# A nanobody against a Bacillota mRNA interferase

The surface covered by this nanobody, on an mRNA interferase from Bacillota, combined strands bearing several hydrophobic side chains with neighbouring loops and scattered charges. All structures were models, and every effect on binding was a computational judgement of the modelled interface, with nothing measured.

Target: MIENIVRGEIYIADLDPCIGSEQGGIRPVVIIQNNTGNRFSTTTIVAPITTKLGKAYLPTHLVINKRTGIYKKSMILLEQIRIIDKSRLLEKLSILEDQEIDLMDRSLRISVGLN

Starting nanobody: QVQLVEYGGGSVQAGGYLRLSCVASGSTDDIIWEGWYRQAPGKERELVASILDGGSTNYADSVKGRFTISRDNAKNTVYLQMNSLKPEDTAVYYCAALSAYRGYISYWGQGTQVTVSS

Numbering ran sequentially along each chain, without an antibody scheme. The binder's W33, Y37, L47, L98 and W108 covered a hydrophobic patch formed by target I12, I26 and L90. Its CDR3 loop lay along target I49 to T51, while CDR2 met target E91. This design served as the initial running best.

## CDR2 and the hydrophobic patch

Next to the running best, the mutant with S50→R and D53→N, both in CDR2, was predicted to bind worse. Binder S50 had hydrogen-bonded to target E91, while D53 only grazed target Y71. Arginine could in principle pair with glutamate, but may have been too long for this spot. The mutant could not be placed reliably, leaving its contacts unknown.

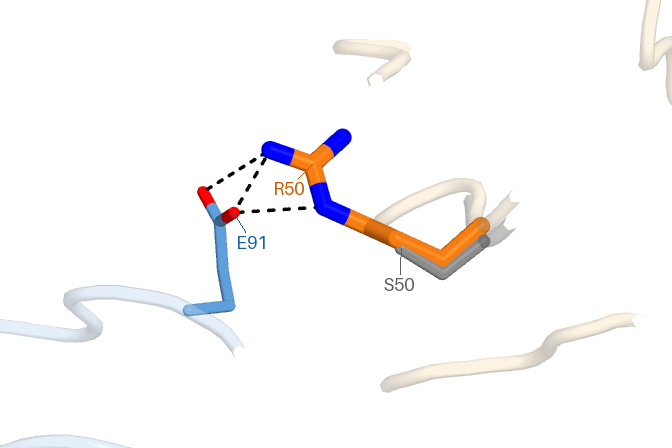
S50→R beside target E91, with the old side chain gray, the new one orange and the target blue. Here and below, any dashes link polar atoms that lie close in one sampled model; the text follows the consensus of the predictions, so the two can differ.

Taken as a pair, D30→E in CDR1 and L98→R in CDR3 appeared to disfavor binding strongly in the model. Binder D30 had formed a salt bridge with target K72, and L98 had rested against target I12, I26 and R27. No dependable pose emerged. Glutamate preserved the charge, whereas arginine brought a new one to a largely oily site, making it the likelier, though unproven, culprit.

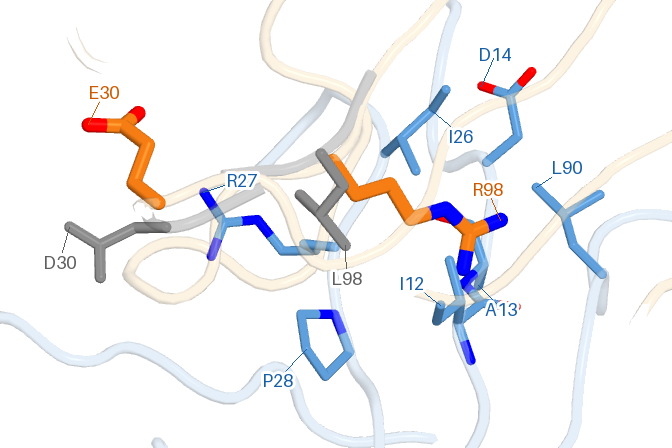
L98→R and D30→E, laid onto the earlier pose, with target residues including I12, I26 and R27.

With S50→Y and L52→H in CDR2, the target was expected to be held far more weakly. Both original residues had met target E91, serine through a hydrogen bond and leucine through packing. Two rings might have crowded that edge, but the mutant's position was too uncertain to tell.

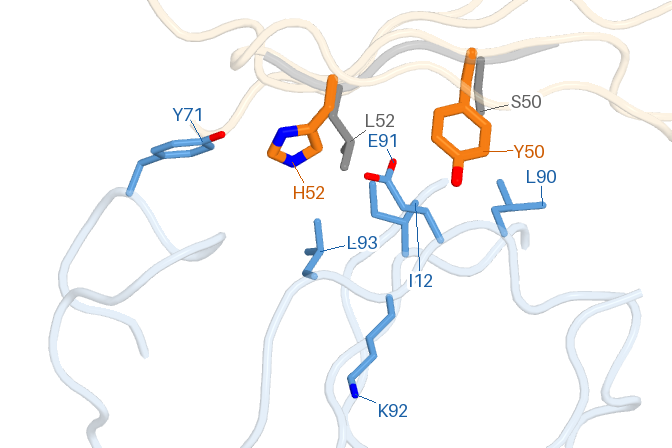
L52→H and S50→Y with target L90, E91, K92 and neighbouring residues.

The CDR3 mutant carrying Y101→A and S106→D was compared with the running best, and its predicted binding was judged about equivalent. Binder Y101 had brushed target T51 and K72, while alanine brushed only K72. Aspartate still lay against target I26 but lacked serine's hydrogen bond to its backbone. Neither the ring nor that bond seemed essential, although opposing effects could have cancelled. The pair was not kept.

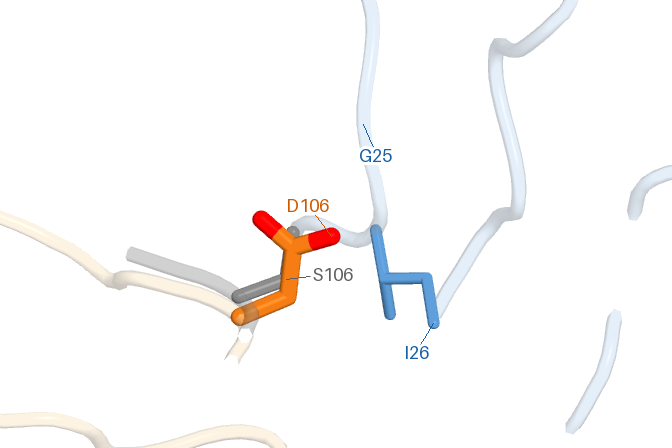
S106→D beside target G25 and I26.

Computed affinity after S50→P in CDR2 and Y101→R in CDR3 stood below that of the running best. Proline could not reproduce serine's hydrogen bond to target E91, and arginine put a positive charge where tyrosine had skimmed target T51 and the positive K72. Either might have hurt, and there was no trustworthy pose to examine. The starting design remained the running best.

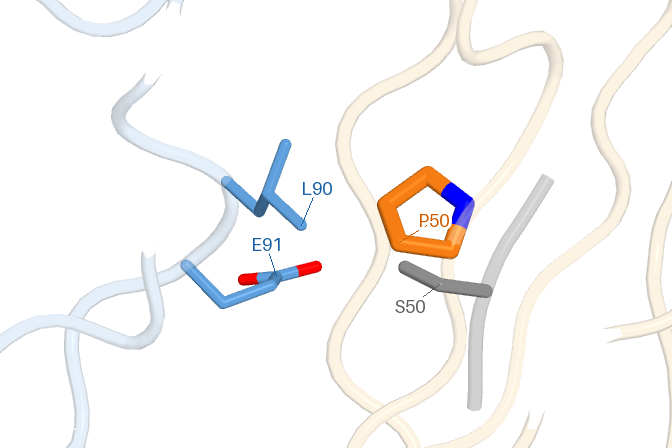
S50→P beside target L90 and E91.

## CDR3 along the target's T51 loop

Relative to the running best, R102→G in CDR3 strengthened the predicted association. Arginine and glycine alike made only glancing contact with target T51 and K52, so no new contact at this position explained the gain. Glycine may have let the loop adopt a backbone shape difficult for other residues, and losing a positive charge near K52 might also have helped. This mutant became the running best.

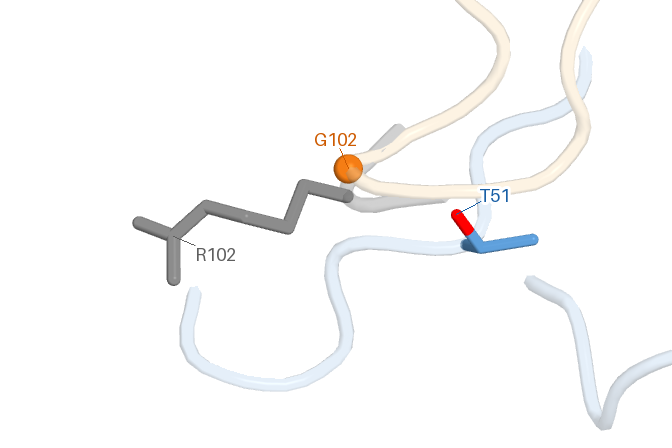
R102→G beside target T51.

Next to that design, the mutant with S50→Y in CDR2 and Y104→K in CDR3 was predicted to bind far worse. Binder S50 now only skirted target E91, but Y104 had nestled against target P28, I49, T50 and T51, with a backbone hydrogen bond to R27. Lysine would poorly imitate that broad aromatic surface. The pose was unresolved, however, and either mutation could have been responsible.

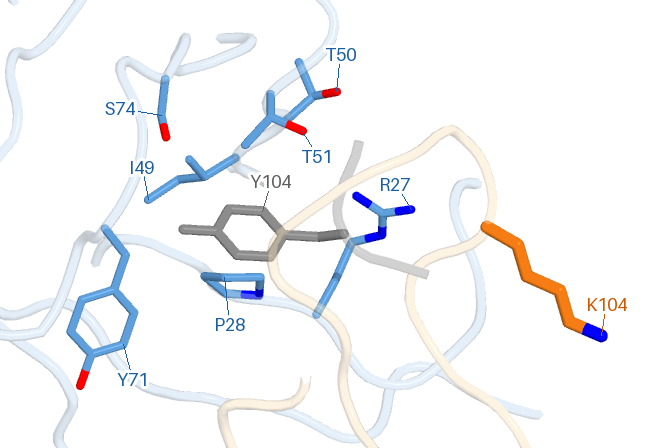
Y104→K, laid onto the earlier pose, with target residues including R27, P28, I49, T50 and T51.

Taken together, L98→I and A100→V in CDR3 appeared highly unfavorable for modelled binding. Binder L98 had covered target I12, I26 and R27, and A100's backbone had hydrogen-bonded to target T51. Both replacements stayed hydrophobic but branched right beside the backbone, which may have strained the loop. No reliable complex was available to check this.

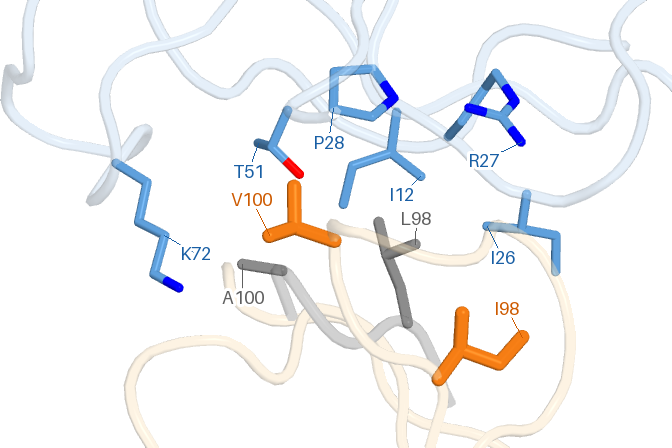
L98→I and A100→V with target residues including I12, I26, T51 and K72.

With G103→L and S106→E in CDR3, a much weaker hold on the target was expected. Binder G103 had made backbone hydrogen bonds to target R27 and T51, while S106 had touched I26 and bonded to its backbone. The mutant found no convincing placement. Since an acid at 106 had seemed tolerable earlier, leucine intruding on glycine's close approach was the more plausible cause.

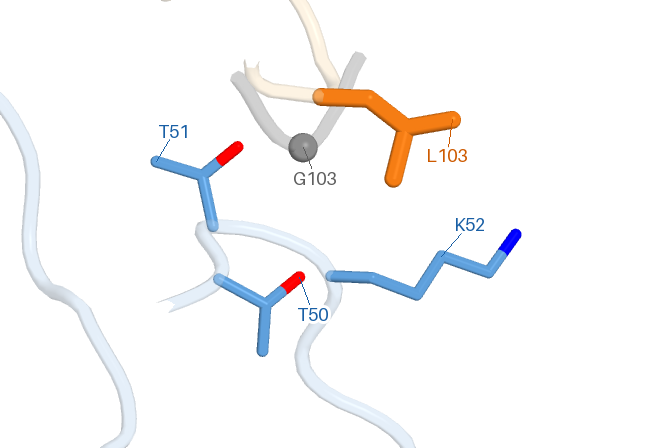
G103→L beside target T50, T51 and K52.

## Target Y71 and the adjoining loops

The mutant combining D53→V in CDR2 with Y101→A in CDR3 was compared with the running best, and its predicted binding was judged far better. Where aspartate had hardly reached target Y71, valine packed against it, offering a nonpolar partner for the aromatic ring. Alanine, like tyrosine, only brushed target T51 and K72. The new packing was a reasonable explanation, though valine was never tested alone. Both mutations entered the running best.

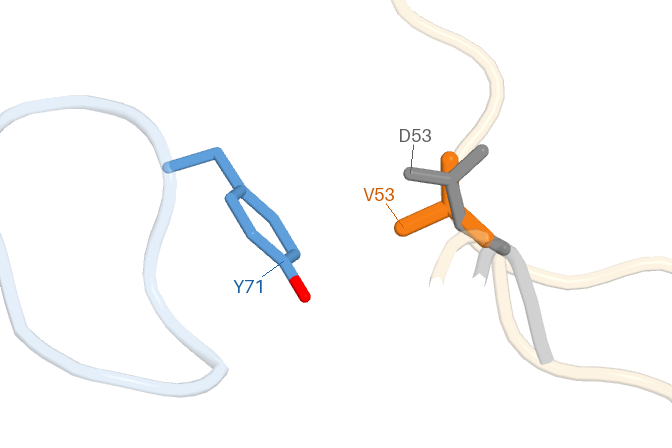
D53→V beside target Y71.

Predicted affinity after G102→A in CDR3 stood far below that of the running best. The faint contacts with target T51 and K52 persisted and offered no explanation. Such a cost for one methyl group supported the idea that the loop needed glycine's backbone freedom here.

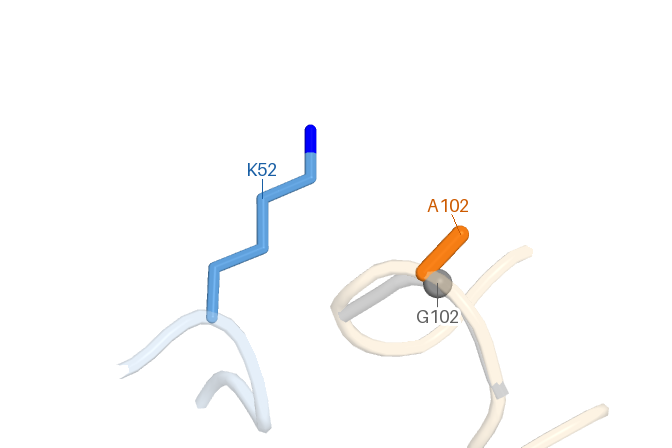
G102→A beside target K52.

Relative to the running best, L52→K in CDR2 with G103→Q in CDR3 greatly weakened the computed association. Lysine retained the packing on target E91 and added a hydrogen bond to the backbone of target K92. Glutamine, however, lost glycine's backbone bonds to target T50 and T51, merely grazing them and K52. Binder L98 also left target P28, and A100 left K72. This suggested a displaced CDR3 that one added bond could not offset.

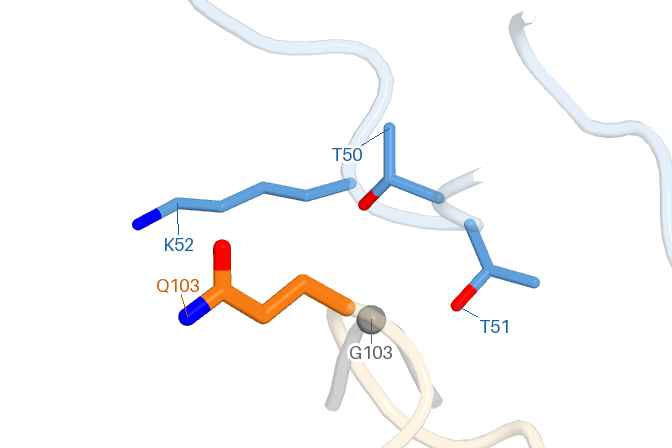
G103→Q beside target T50, T51 and K52.

Next to the running best, the CDR3 mutant with A100→V and S106→K was predicted to bind far worse. Binder A100 had bonded to target T51 through its backbone and leaned on K72, while S106 had engaged target I26. Valine's branching or lysine's length and charge could have disturbed these contacts, but the model did not settle on a pose.

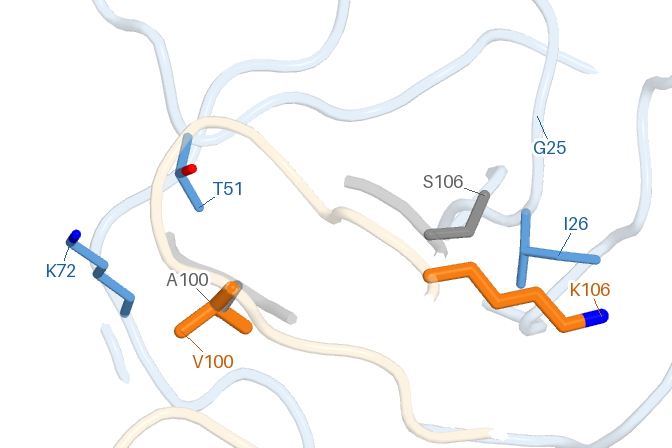
A100→V and S106→K with target G25, I26, T51 and K72.

Taken jointly, A100→V and G102→I in CDR3 appeared to disfavor predicted binding heavily. Valine kept the backbone bond to target T51 but packed against Y71 instead of K72. Isoleucine only skimmed target T51, K52 and K72. Binder Y104 gained a hydrogen bond to target S74, but three binder–target contacts disappeared: the D30–K72 salt bridge, L98–P28 packing and the G103–T50 backbone bond. Losing glycine 102 had already proved costly in the predictions, so valine's share was unclear.

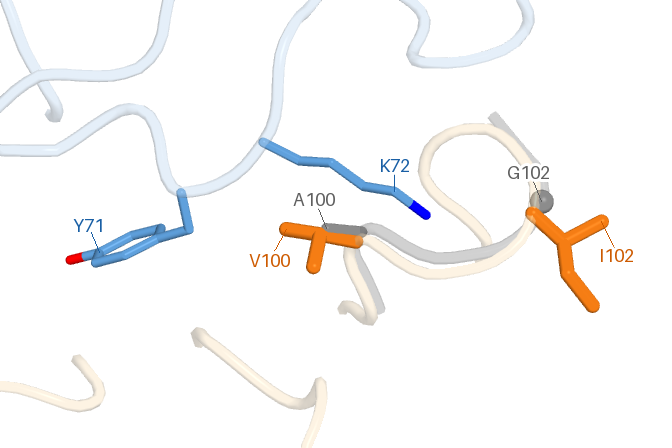
A100→V and G102→I with target Y71 and K72.

With A100→P and I105→T in CDR3, the target was expected to be held more tightly. Proline preserved alanine's contacts with target T51 and K72, and neither residue at 105 touched the target consistently. Binder Y104 gained packing on target R27, while the binder's D30 lost its salt bridge to K72, L98 its contact with P28, and S106 its bond to the I26 backbone. These contacts did not readily explain the gain; proline may have steadied a suitable loop shape. Both mutations were carried into the running best.

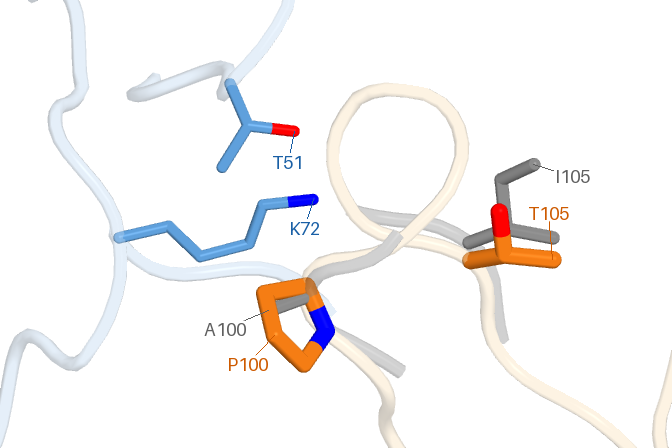
A100→P and I105→T with target T51 and K72.

## CDR1 and the aromatic contacts

The CDR1 mutant I32→Y was compared with the running best, and its computed binding was judged far worse. Tyrosine lay against target Y71 and L93, just as isoleucine had, so the contact partners did not account for the drop. The larger, more polar ring possibly fitted that space less well.

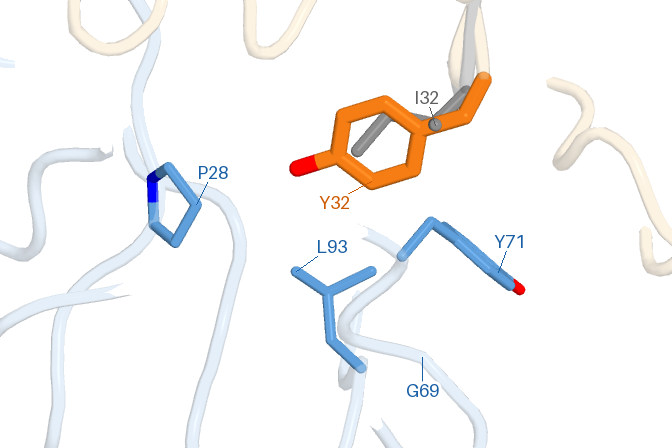
I32→Y with target P28, G69, Y71 and L93.

Predicted affinity after I32→M in CDR1 and Y104→I in CDR3 stood far below that of the running best. Binder I32 had contacted target Y71 and L93, and Y104 had spanned target R27, P28 and I49 to T51. With no credible pose, the new contacts were unknown. Both replacements were hydrophobic, hinting that shape mattered at one or both sites.

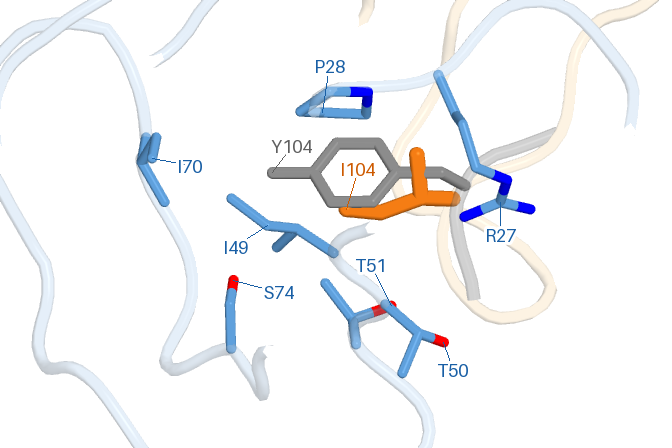
Y104→I with target residues including R27, P28, I49, T50 and T51.

Relative to the running best, W33→F in CDR1 with G102→D in CDR3 weakened the modelled association. Phenylalanine kept tryptophan's contacts with target I12, L90 and E91 but no longer reached I26. Aspartate formed a salt bridge with target K52, which glycine had only brushed, and binder Y104 gained a backbone bond to target T51. These additions apparently could not repay the smaller ring, the loss of glycine, or both. Neither mutation was kept.

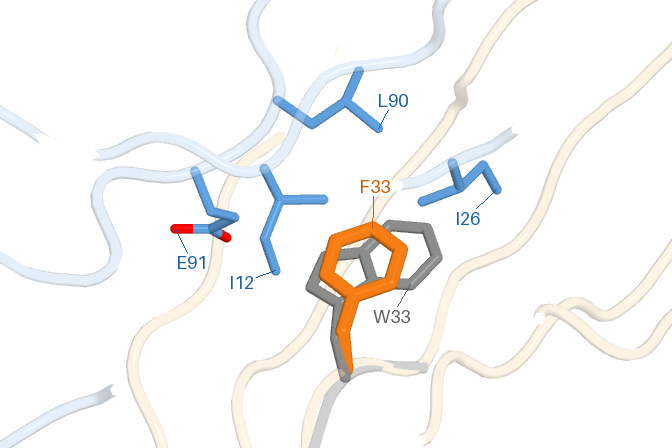
W33→F with target I12, I26, L90 and E91.

## The interface as a whole

The best design carried D53→V, A100→P, Y101→A, R102→G and I105→T. It had a confidently modelled interface and was predicted to bind far better than the starting nanobody.

Best design: QVQLVEYGGGSVQAGGYLRLSCVASGSTDDIIWEGWYRQAPGKERELVASILVGGSTNYADSVKGRFTISRDNAKNTVYLQMNSLKPEDTAVYYCAALSPAGGYTSYWGQGTQVTVSS

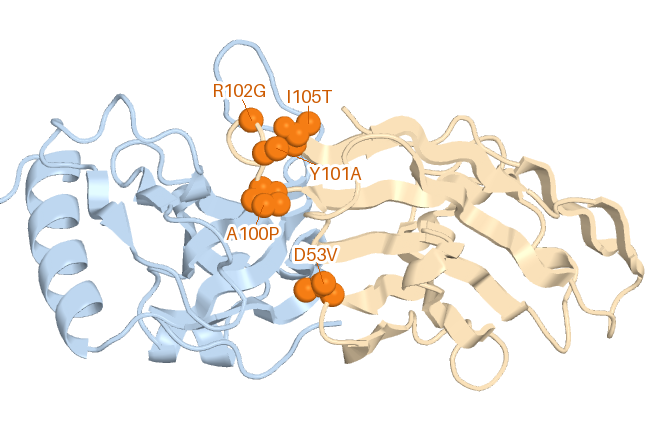
The final complex, with the target pale blue, the binder pale orange and side chains differing from the start as orange spheres.

The predictions favored hydrophobic cover over target I12, I26 and L90, supplied by binder W33, L98, Y37, L47 and W108. Around target Y71, they favored compact aliphatic side chains, I32 and V53. At the polar margins, binder R45 and Y37 met target D14, the small S50 bonded to target E91 with L52 alongside, and N58 bonded to the target's L90 backbone.

Along target R27, P28 and I49 to T51, the preferred CDR3 had proline at 100, glycines at 102 and 103, and a broad tyrosine at 104, with much of its hydrogen bonding made by backbone. The clearest things to avoid were a side chain at 102 and tyrosine at 32. Evidence from paired mutations also argued, less directly, against replacing S50, L98, G103 or Y104, and against valine at 100. Overall, the predictions favored close fit and a suitable loop shape over extra salt bridges or hydrogen bonds.